Client: The target is the gammaproteobacterial regulator of RNA polymerase sigma(70) subunit, Rsd/AlgQ.

Target sequence: MLAEAIIPEGVHSKALPDLVTKLYLERGTLLRRLHAIDLRPRPIAERLHQLEELCQSLVDYFALGHFEVFTALRTHRHGTRLRRLLSELDDPLADTARIAVEFNDRYGGERTRRFDQLPRDIEQLRAALVARLELEDRLLATLRA

Starting minibinder: MKYIEIAEKLFKIKLKRILKNGNNSAAVKELLEYVEVFLDSIEGEPDEETEELFEKVKELIEQ

Here is the predicted structure of the unmutated complex.
């Protein structure tokens, strides 16, 4: 990219520690919004707003991972073990992202007047996020070692 | 395959959000950073929808 050609490789406009900080901040926002979804009856406009905010945070979190954090990890020269681990985790990371994208397809920008599957879909999303955060934490722990 | 498809789906969602919201400086800056990373990360061509969305975003940015 133009910015990468001018800025040293592996650093866009932020260093890897700054990207990790941003990841954790956005993780907190995503988890708070997910936790706020309960299954009690609510006015439809309120439910649609909650789901819109959740889906925005969800997509932002996964895009930050794909486009910024994992890209920076792949260009880190001290990380033969890190690059190997990231390659091994590629499929499970992608699986969690698929679930997030499918959730966004159902609730994030399409007609979302149908909530009969929301309890199951929320449970599936929570499980995917647990798995995703564990995978990410394994990658980030490798940076400490 | 899976990784490439997921990255493209995330990228398309970000494009659609900009078109819907009519955003400018901050969202555009983030998008431009993602464009170059996205294109470098795929080994093939973006699908037709992605190219159409990107052209529309470019027109939005240039007005």
């Amino acid at each position: 990219m133009l910015a990468e050609a001018i800025i040293p490789e592996g650093v866009h406009s932020k260093a890897l520690p700054d990207l990790v900080t941003k990841l954790y901040l956005e993780r907190g926002t995503l988890l708070r919004r997910l936790h706020a979804i309960d299954l009690r009856p609510r006015p439809i406009a309120e439910r649609l707003h909650q789901l819109e905010e959740l889906c925005q945070s969800l997509v932002d979190y996964f895009a930050l991972g794909h486009f910024e954090v994992f890209t920076a990890l792949r260009t880190h020269r001290h990380g033969t073990r890190l690059r190997r681990l990231l390659s091994e985790l590629d499929d499970p990371l992608a699986d969690t992202a698929r679930i997030a994208v499918e959730f966004n397809d159902r609730y994030g920008g399409e007609r979302t007047r149908r909530f009969d599957q929301l309890p199951r879909d929320i449970e599936q999303l929570r499980a995917a996020l647990v798995a995703r955060l564990e995978l990410e934490d394994r990658l980030l722990a490798t940076l400490r070692a | 395959m899976k990784y490439i498809e997921i990255a493209e789906k995330l990228f398309k969602i970000k494009l659609k959000r900009i078109l819907k919201n009519g955003n400018n400086s901050a969202a555009v800056k983030e998008l431009l950073e993602y464009v170059e990373v996205f294109l470098d990360s795929i080994e093939g061509e973006p699908d037709e929808e992605t190219e159409e969305l990107f052209e529309k975003v470019k027109e939005l940015i240039e007005q």

Consultant: All structures and binding changes here are computational predictions, unconfirmed by measurement.

Client: Do the binder replacements K2R, I6R and V37F make it stick better?

Consultant: No, predicted binding is far worse, so the starting design remains the reference. Binder I6 normally rests against target H66, A94, A97 and R98, and binder V37 against target F67 and T71, while binder K2 only grazes the surface. The mutant has no reliable placement, so charge repulsion near target R98 or crowding near target F67 are only possibilities.

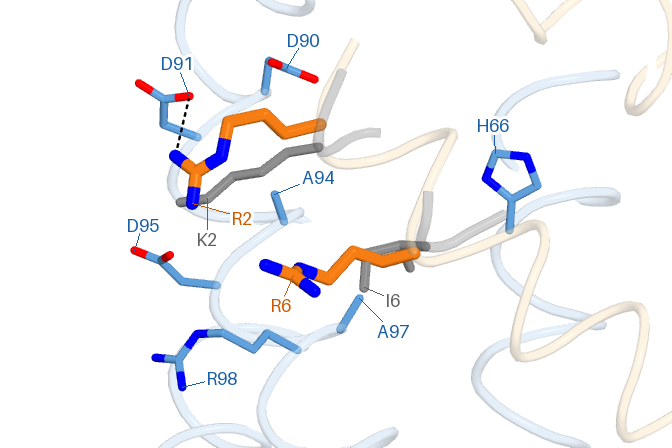
Binder I6R and K2R near target H66, A94 and R98, with old side chains gray, new ones orange and target residues blue. Each close-up shows one of several predicted models, with close polar atoms joined by dashes; the text counts only contacts that most of the models share.

Client: Your verdict on I6M, K14R and E36Q: tighter, looser or the same?

Consultant: Looser, by prediction. Binder M6 gives up target H66 and A94 and reaches V101. Binder R14 preserves the salt bridge to target D60, and binder Q36 gains target I7. But the binder shifts, pulling its Y34 off target A63 and F67, which may outweigh the gains.

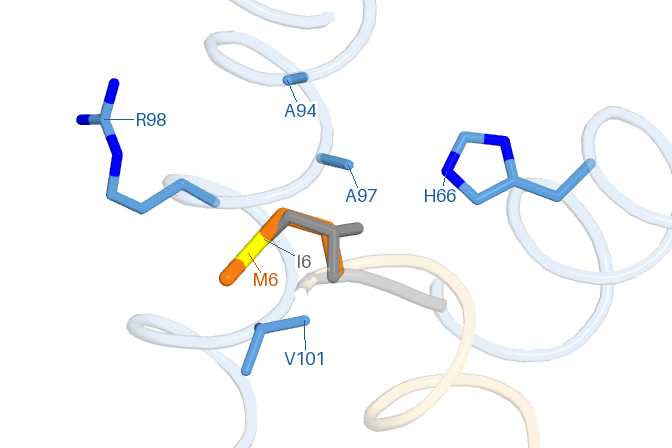
Binder I6M near target H66, A94, A97, R98 and V101.

Client: True or false: with R17E, E30I and E36I, it binds less well than the reference.

Consultant: True, far less well in the prediction, with no dependable pose. Binder R17 pairs with target D60, so glutamate there plausibly turns attraction into repulsion. Binder E30 sits near the like-charged target E68 and binder E36 has no steady partner; their contributions cannot be separated.

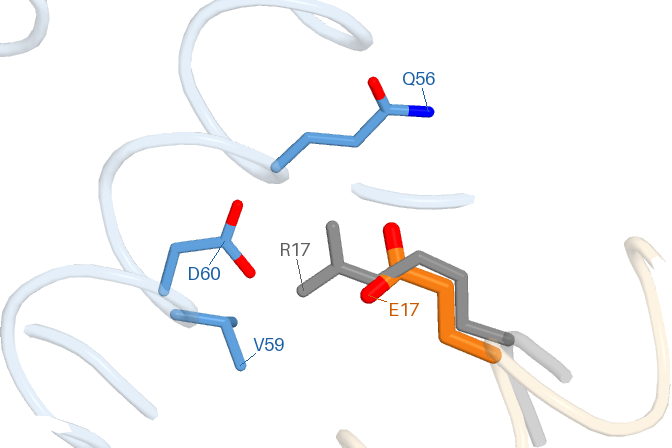
Binder R17E near target Q56, V59 and D60.

Client: Compared with the reference, does the Y34F, V37D and D40E mutant have improved binding?

Consultant: No, predicted binding declines sharply, and the binder shifts. Lacking the hydroxyl, binder F34 loses the hydrogen bond to target E68; it also leaves A63. Binder D37 abandons target F67 and T71, perhaps because a charge suits that aromatic patch poorly. Binder position 40 has no steady contact either way.

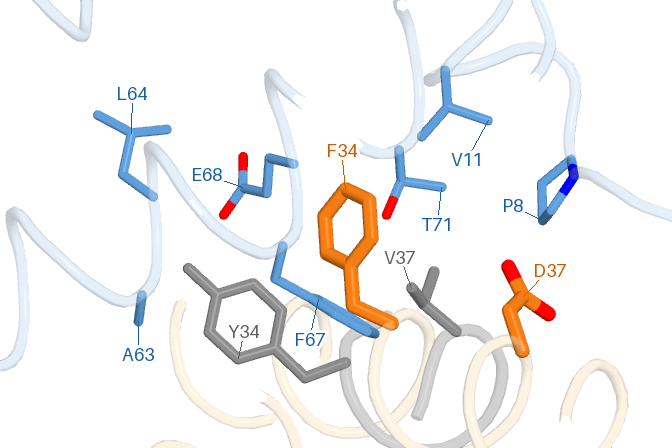
Binder Y34F and V37D near target A63, F67, E68 and T71.

Client: Do L10M and L32K strengthen binding?

Consultant: No, the modelled result is much worse, and the binder cannot be placed with confidence. Its L10, on the first helix, nestles against target F62, H66 and V101, where flexible methionine may fit less snugly. Binder L32 has no steady target contact, though lysine there could disturb the fold.

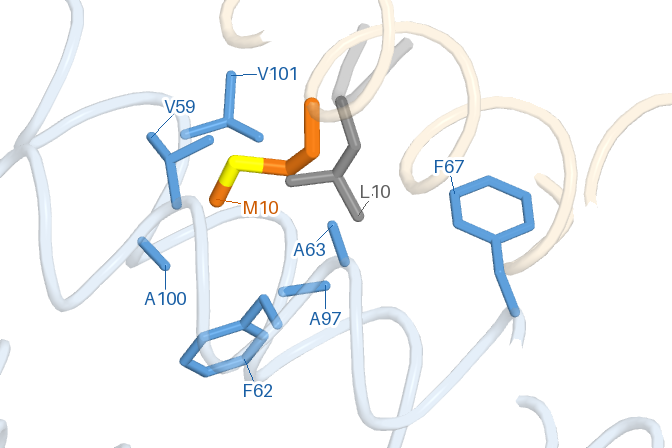
Binder L10M near target F62, F67 and V101.

Client: Tighter, looser or the same with I6E and E36F?

Consultant: Looser, as computed. Binder E6 stays against target A94, A97 and R98 but loses H66, and forms no salt bridge with R98. Binder F36 picks up target I7, and the shifted binder's N-terminus reaches target D90 and D91. Those gains apparently fall short, perhaps because a charge now occupies a hydrophobic position.

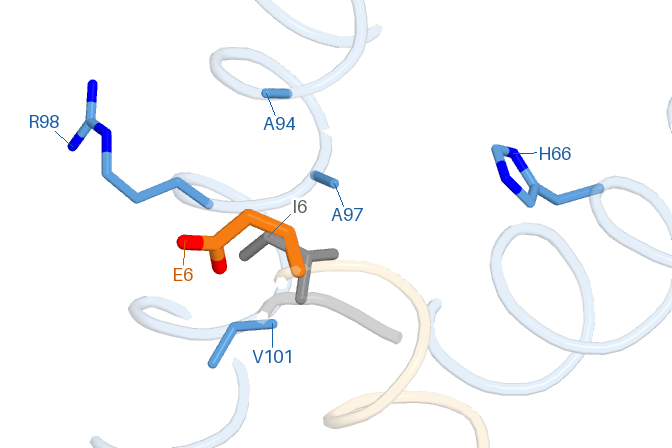
Binder I6E near target H66, A94, A97 and R98.

Client: True or false: A7T, I13Q and N21Y weaken binding.

Consultant: False; predicted binding is better, and this mutant becomes the reference. Binder T7 retains alanine's contact with target F67 and adds a hydrogen bond to H66. Binder Q13 keeps isoleucine's packing on target V59 and V101, while its amide bonds to N104, D105 and the V101 backbone. Binder position 21, previously unengaged, now hydrogen-bonds to target E52, which binder K20 also reaches. Adding polar bonds without sacrificing packing probably helps, though no replacement can take sole credit.

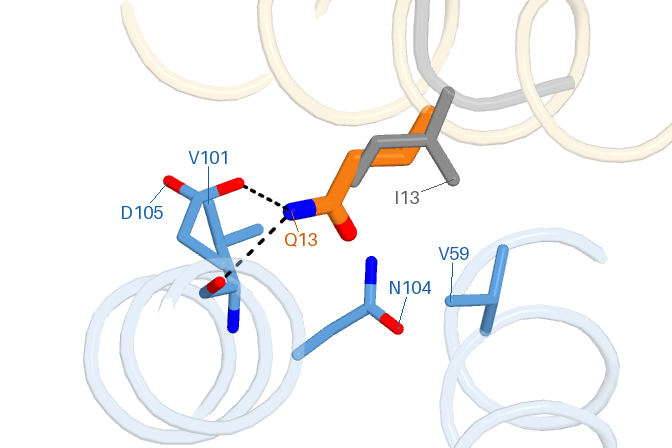
Binder I13Q near target V59, V101, N104 and D105.

Client: Is binding improved over the new reference with I6A and F54Y?

Consultant: No, it is predicted to fall steeply. Alanine only brushes target A97, R98 and V101, where binder I6 packs, so it seems too short. On the third helix, binder Y54 loses phenylalanine's contact with target L2. The binder also moves, breaking the hydrogen bond from its T7 to target H66.

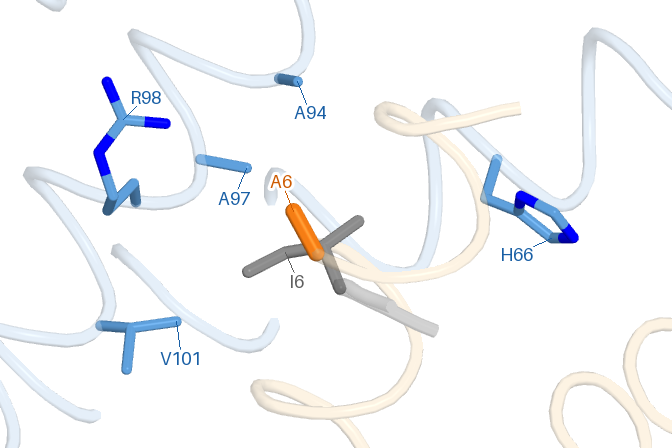
Binder I6A near target A94, A97, R98 and V101.

Client: Does it stick better with R17N, Y34F and V37L?

Consultant: No, far worse by prediction. Binder N17 loses arginine's salt bridge to target D60 and hardly reaches Q56 or V59. Binder F34 and L37 both keep target F67, but their positions lose A63, E68 and T71. The pose changes, and binder F38 and L39 leave target L2. Any of the replacements could be responsible.

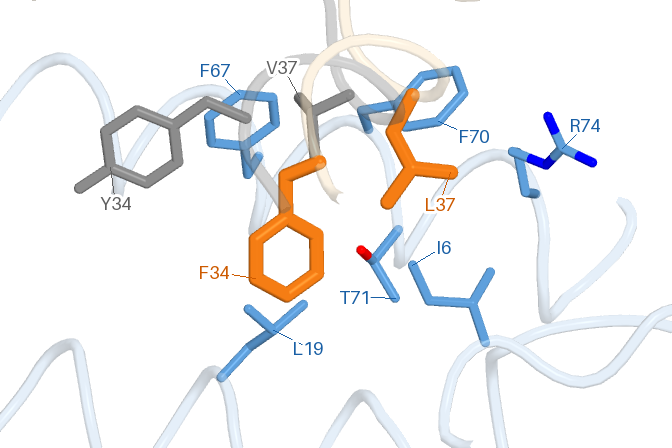
Binder Y34F and V37L near target F67, F70 and T71, with the old binder laid onto the new pose.

Client: Your verdict on E30I and V37L?

Consultant: Much looser in the prediction, without a trustworthy pose. Binder E30, although near target E68, forms a salt bridge with target K22 that isoleucine cannot make. Leucine may also fit against target F67 and T71 less well than the binder's compact V37.

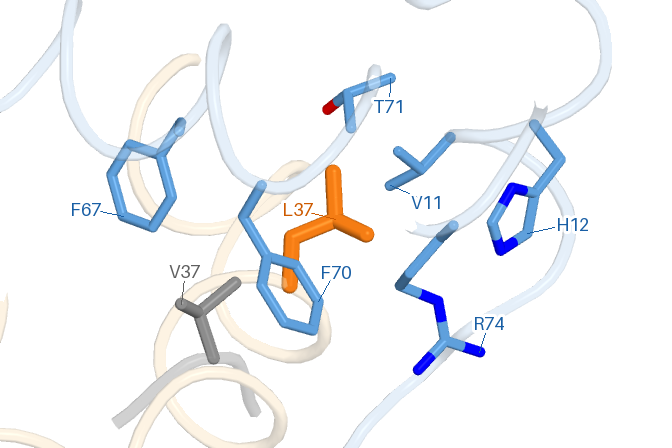
Binder V37L near target F67, F70 and T71.

Client: True or false: K14A and V37E bind less well than the reference.

Consultant: True, and the predicted loss is large. Binder A14 forfeits lysine's salt bridge to target D60 and its packing on A63. Binder E37 leaves target F67 and only skims T71, while neighboring binder Y34 loses its hydrogen bond to target E68. Both helices appear to lose their grip.

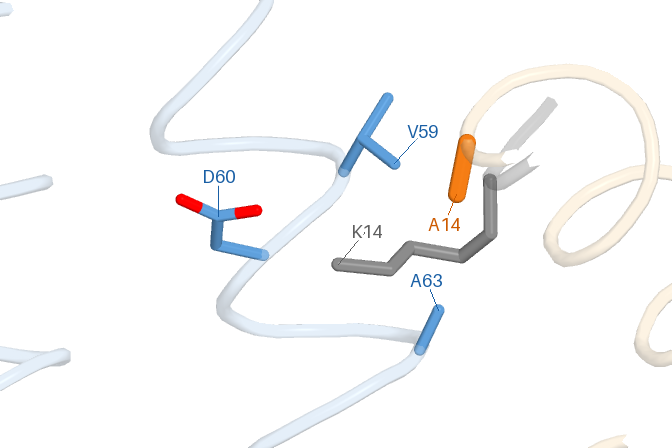
Binder K14A near target V59, D60 and A63.

Client: Is binding improved with Y34D and L39P?

Consultant: No, computed binding drops greatly. Binder D34 replaces a ring lying on target A63, F67 and E68 with a negative charge beside E68. Binder P39 loses leucine's contact with target L2 and may distort the second helix. The binder shifts, and its V37 comes off target F67.

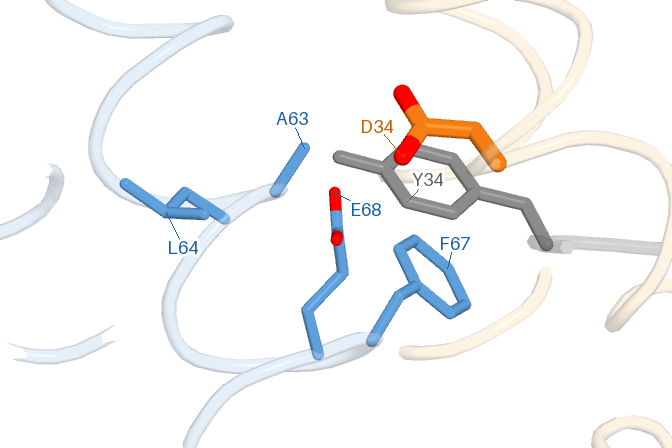
Binder Y34D near target A63, F67 and E68.

Client: Do Y3K, E30T and V37L make it stick better?

Consultant: No, predicted binding is far worse, and no credible pose emerges. In the reference, binder Y3 lies against target H66, R74 and D90, hydrogen-bonding to R74. The mutant removes that ring and the acid that pairs with target K22, and again alters the valine beside target F67. The cause remains unresolved.

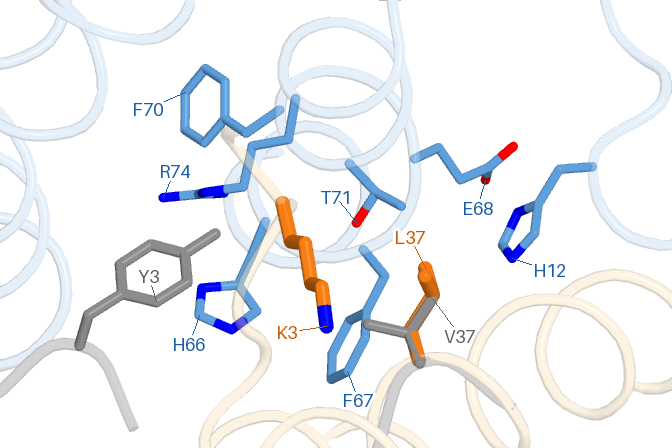
Binder Y3K and V37L near target H66, F67, T71 and R74, with the mutant laid onto the reference's pose.

Client: Tighter, looser or the same with Y3K and A27D?

Consultant: Tighter, by prediction, so this becomes the reference. Binder K3 trades tyrosine's contacts with target H66 and R74 for salt bridges to D90 and D91 and packing on A94. Binder K9 also pairs with target D105, although binder T7 loses its hydrogen bond. Binder loop position 27 has no steady contact before or after, making charge matching by lysine the likelier explanation. Y3K is evidently not enough to explain the previous mutant's loss.

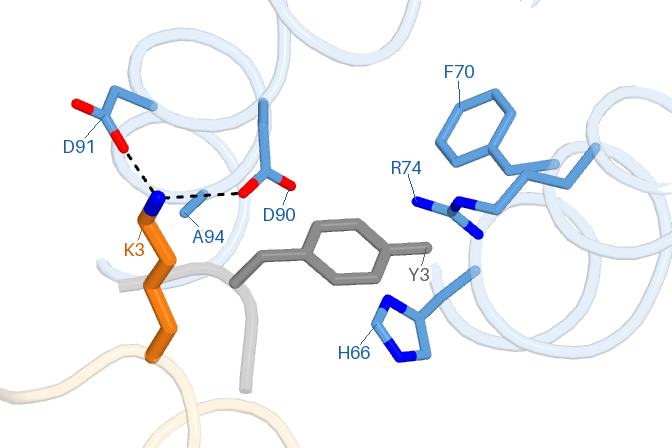
Binder Y3K near target H66, R74, D90 and D91.

Client: True or false: R17N and E55K leave it binding less well.

Consultant: False; modelled binding improves, and both carry into the reference. Binder N17 exchanges arginine's salt bridge for hydrogen bonds to target D60 and the Q56 backbone, packing against Q56 and V59. Binder position 55, previously free, now touches target M1. Either could help. R17N's earlier poor showing may reflect its companions, Y34F and V37L.

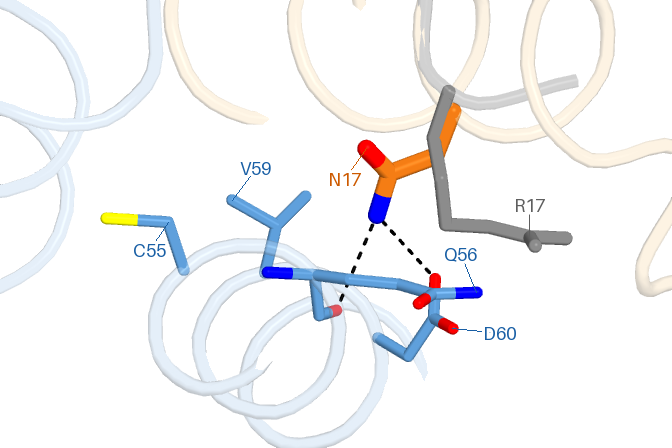
Binder R17N near target Q56, V59 and D60.

Client: Compared with that reference, do E30R and E33G improve binding?

Consultant: No, predicted binding declines. Binder R30 gains a salt bridge to target E68, but loses glutamate's bridges to target K14 and K22 and puts a positive charge near the latter. Binder G33 loses glutamate's hydrogen bonds to target S13 and may loosen the helix. Relieving repulsion at target E68 apparently costs more than it returns here.

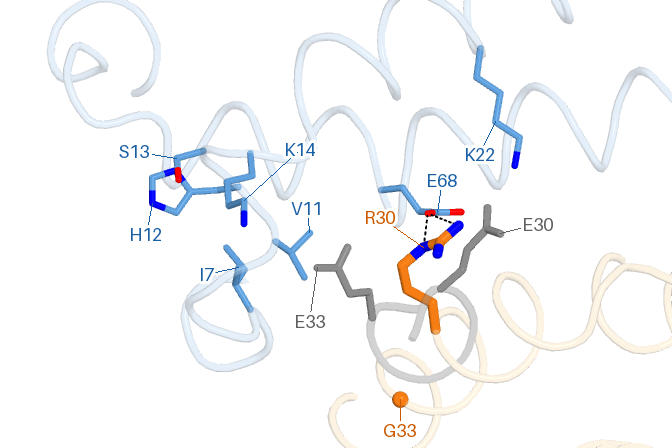
Binder E30R and E33G near target S13, K14, K22 and E68.

Client: Which design is best overall, and what does this target want?

Consultant: The best carries Y3K, A7T, I13Q, R17N, N21Y, A27D and E55K. It has a confidently modelled interface and is predicted to bind far better than the start.

Final sequence: MKKIEITEKLFKQKLKNILKYGNNSADVKELLEYVEVFLDSIEGEPDEETEELFKKVKELIEQ

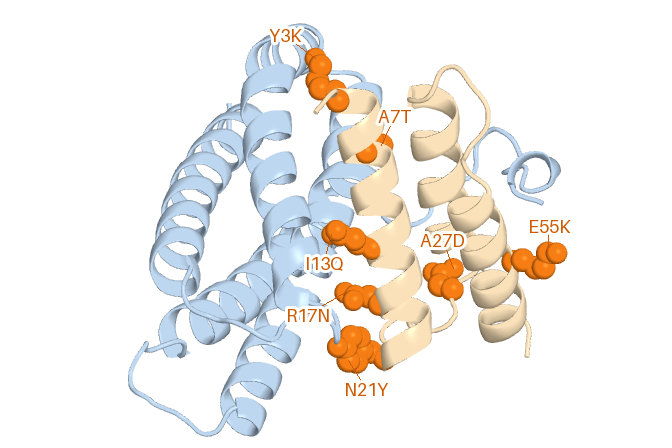
The final complex, with target pale blue, binder pale orange and side chains that differ from the start as orange spheres.

Consultant: The predictions favor a hydrophobic center: binder I6 against target A94, A97 and R98, binder L10 against target F62, H66 and V101, and binder T7, F11, Y34 and V37 around target F67. Binder F38, L39 and F54 cover target L2.

Around that center, they favor matched polar groups. Binder lysines 3, 9, 14 and 20 meet target D90/D91, D105, D60 and E52, respectively. Binder Q13, N17, Y21 and Y34 combine packing with hydrogen bonds, while binder E30 and E33 serve the target's K14, K22 and S13.

They disfavor mutants that shrink or charge binder position 6, enlarge or charge V37, remove Y34's hydroxyl or ring, or strip the charged groups from binder K14, E30 or E33. Since replacements always come in combinations here, each individual preference remains an inference.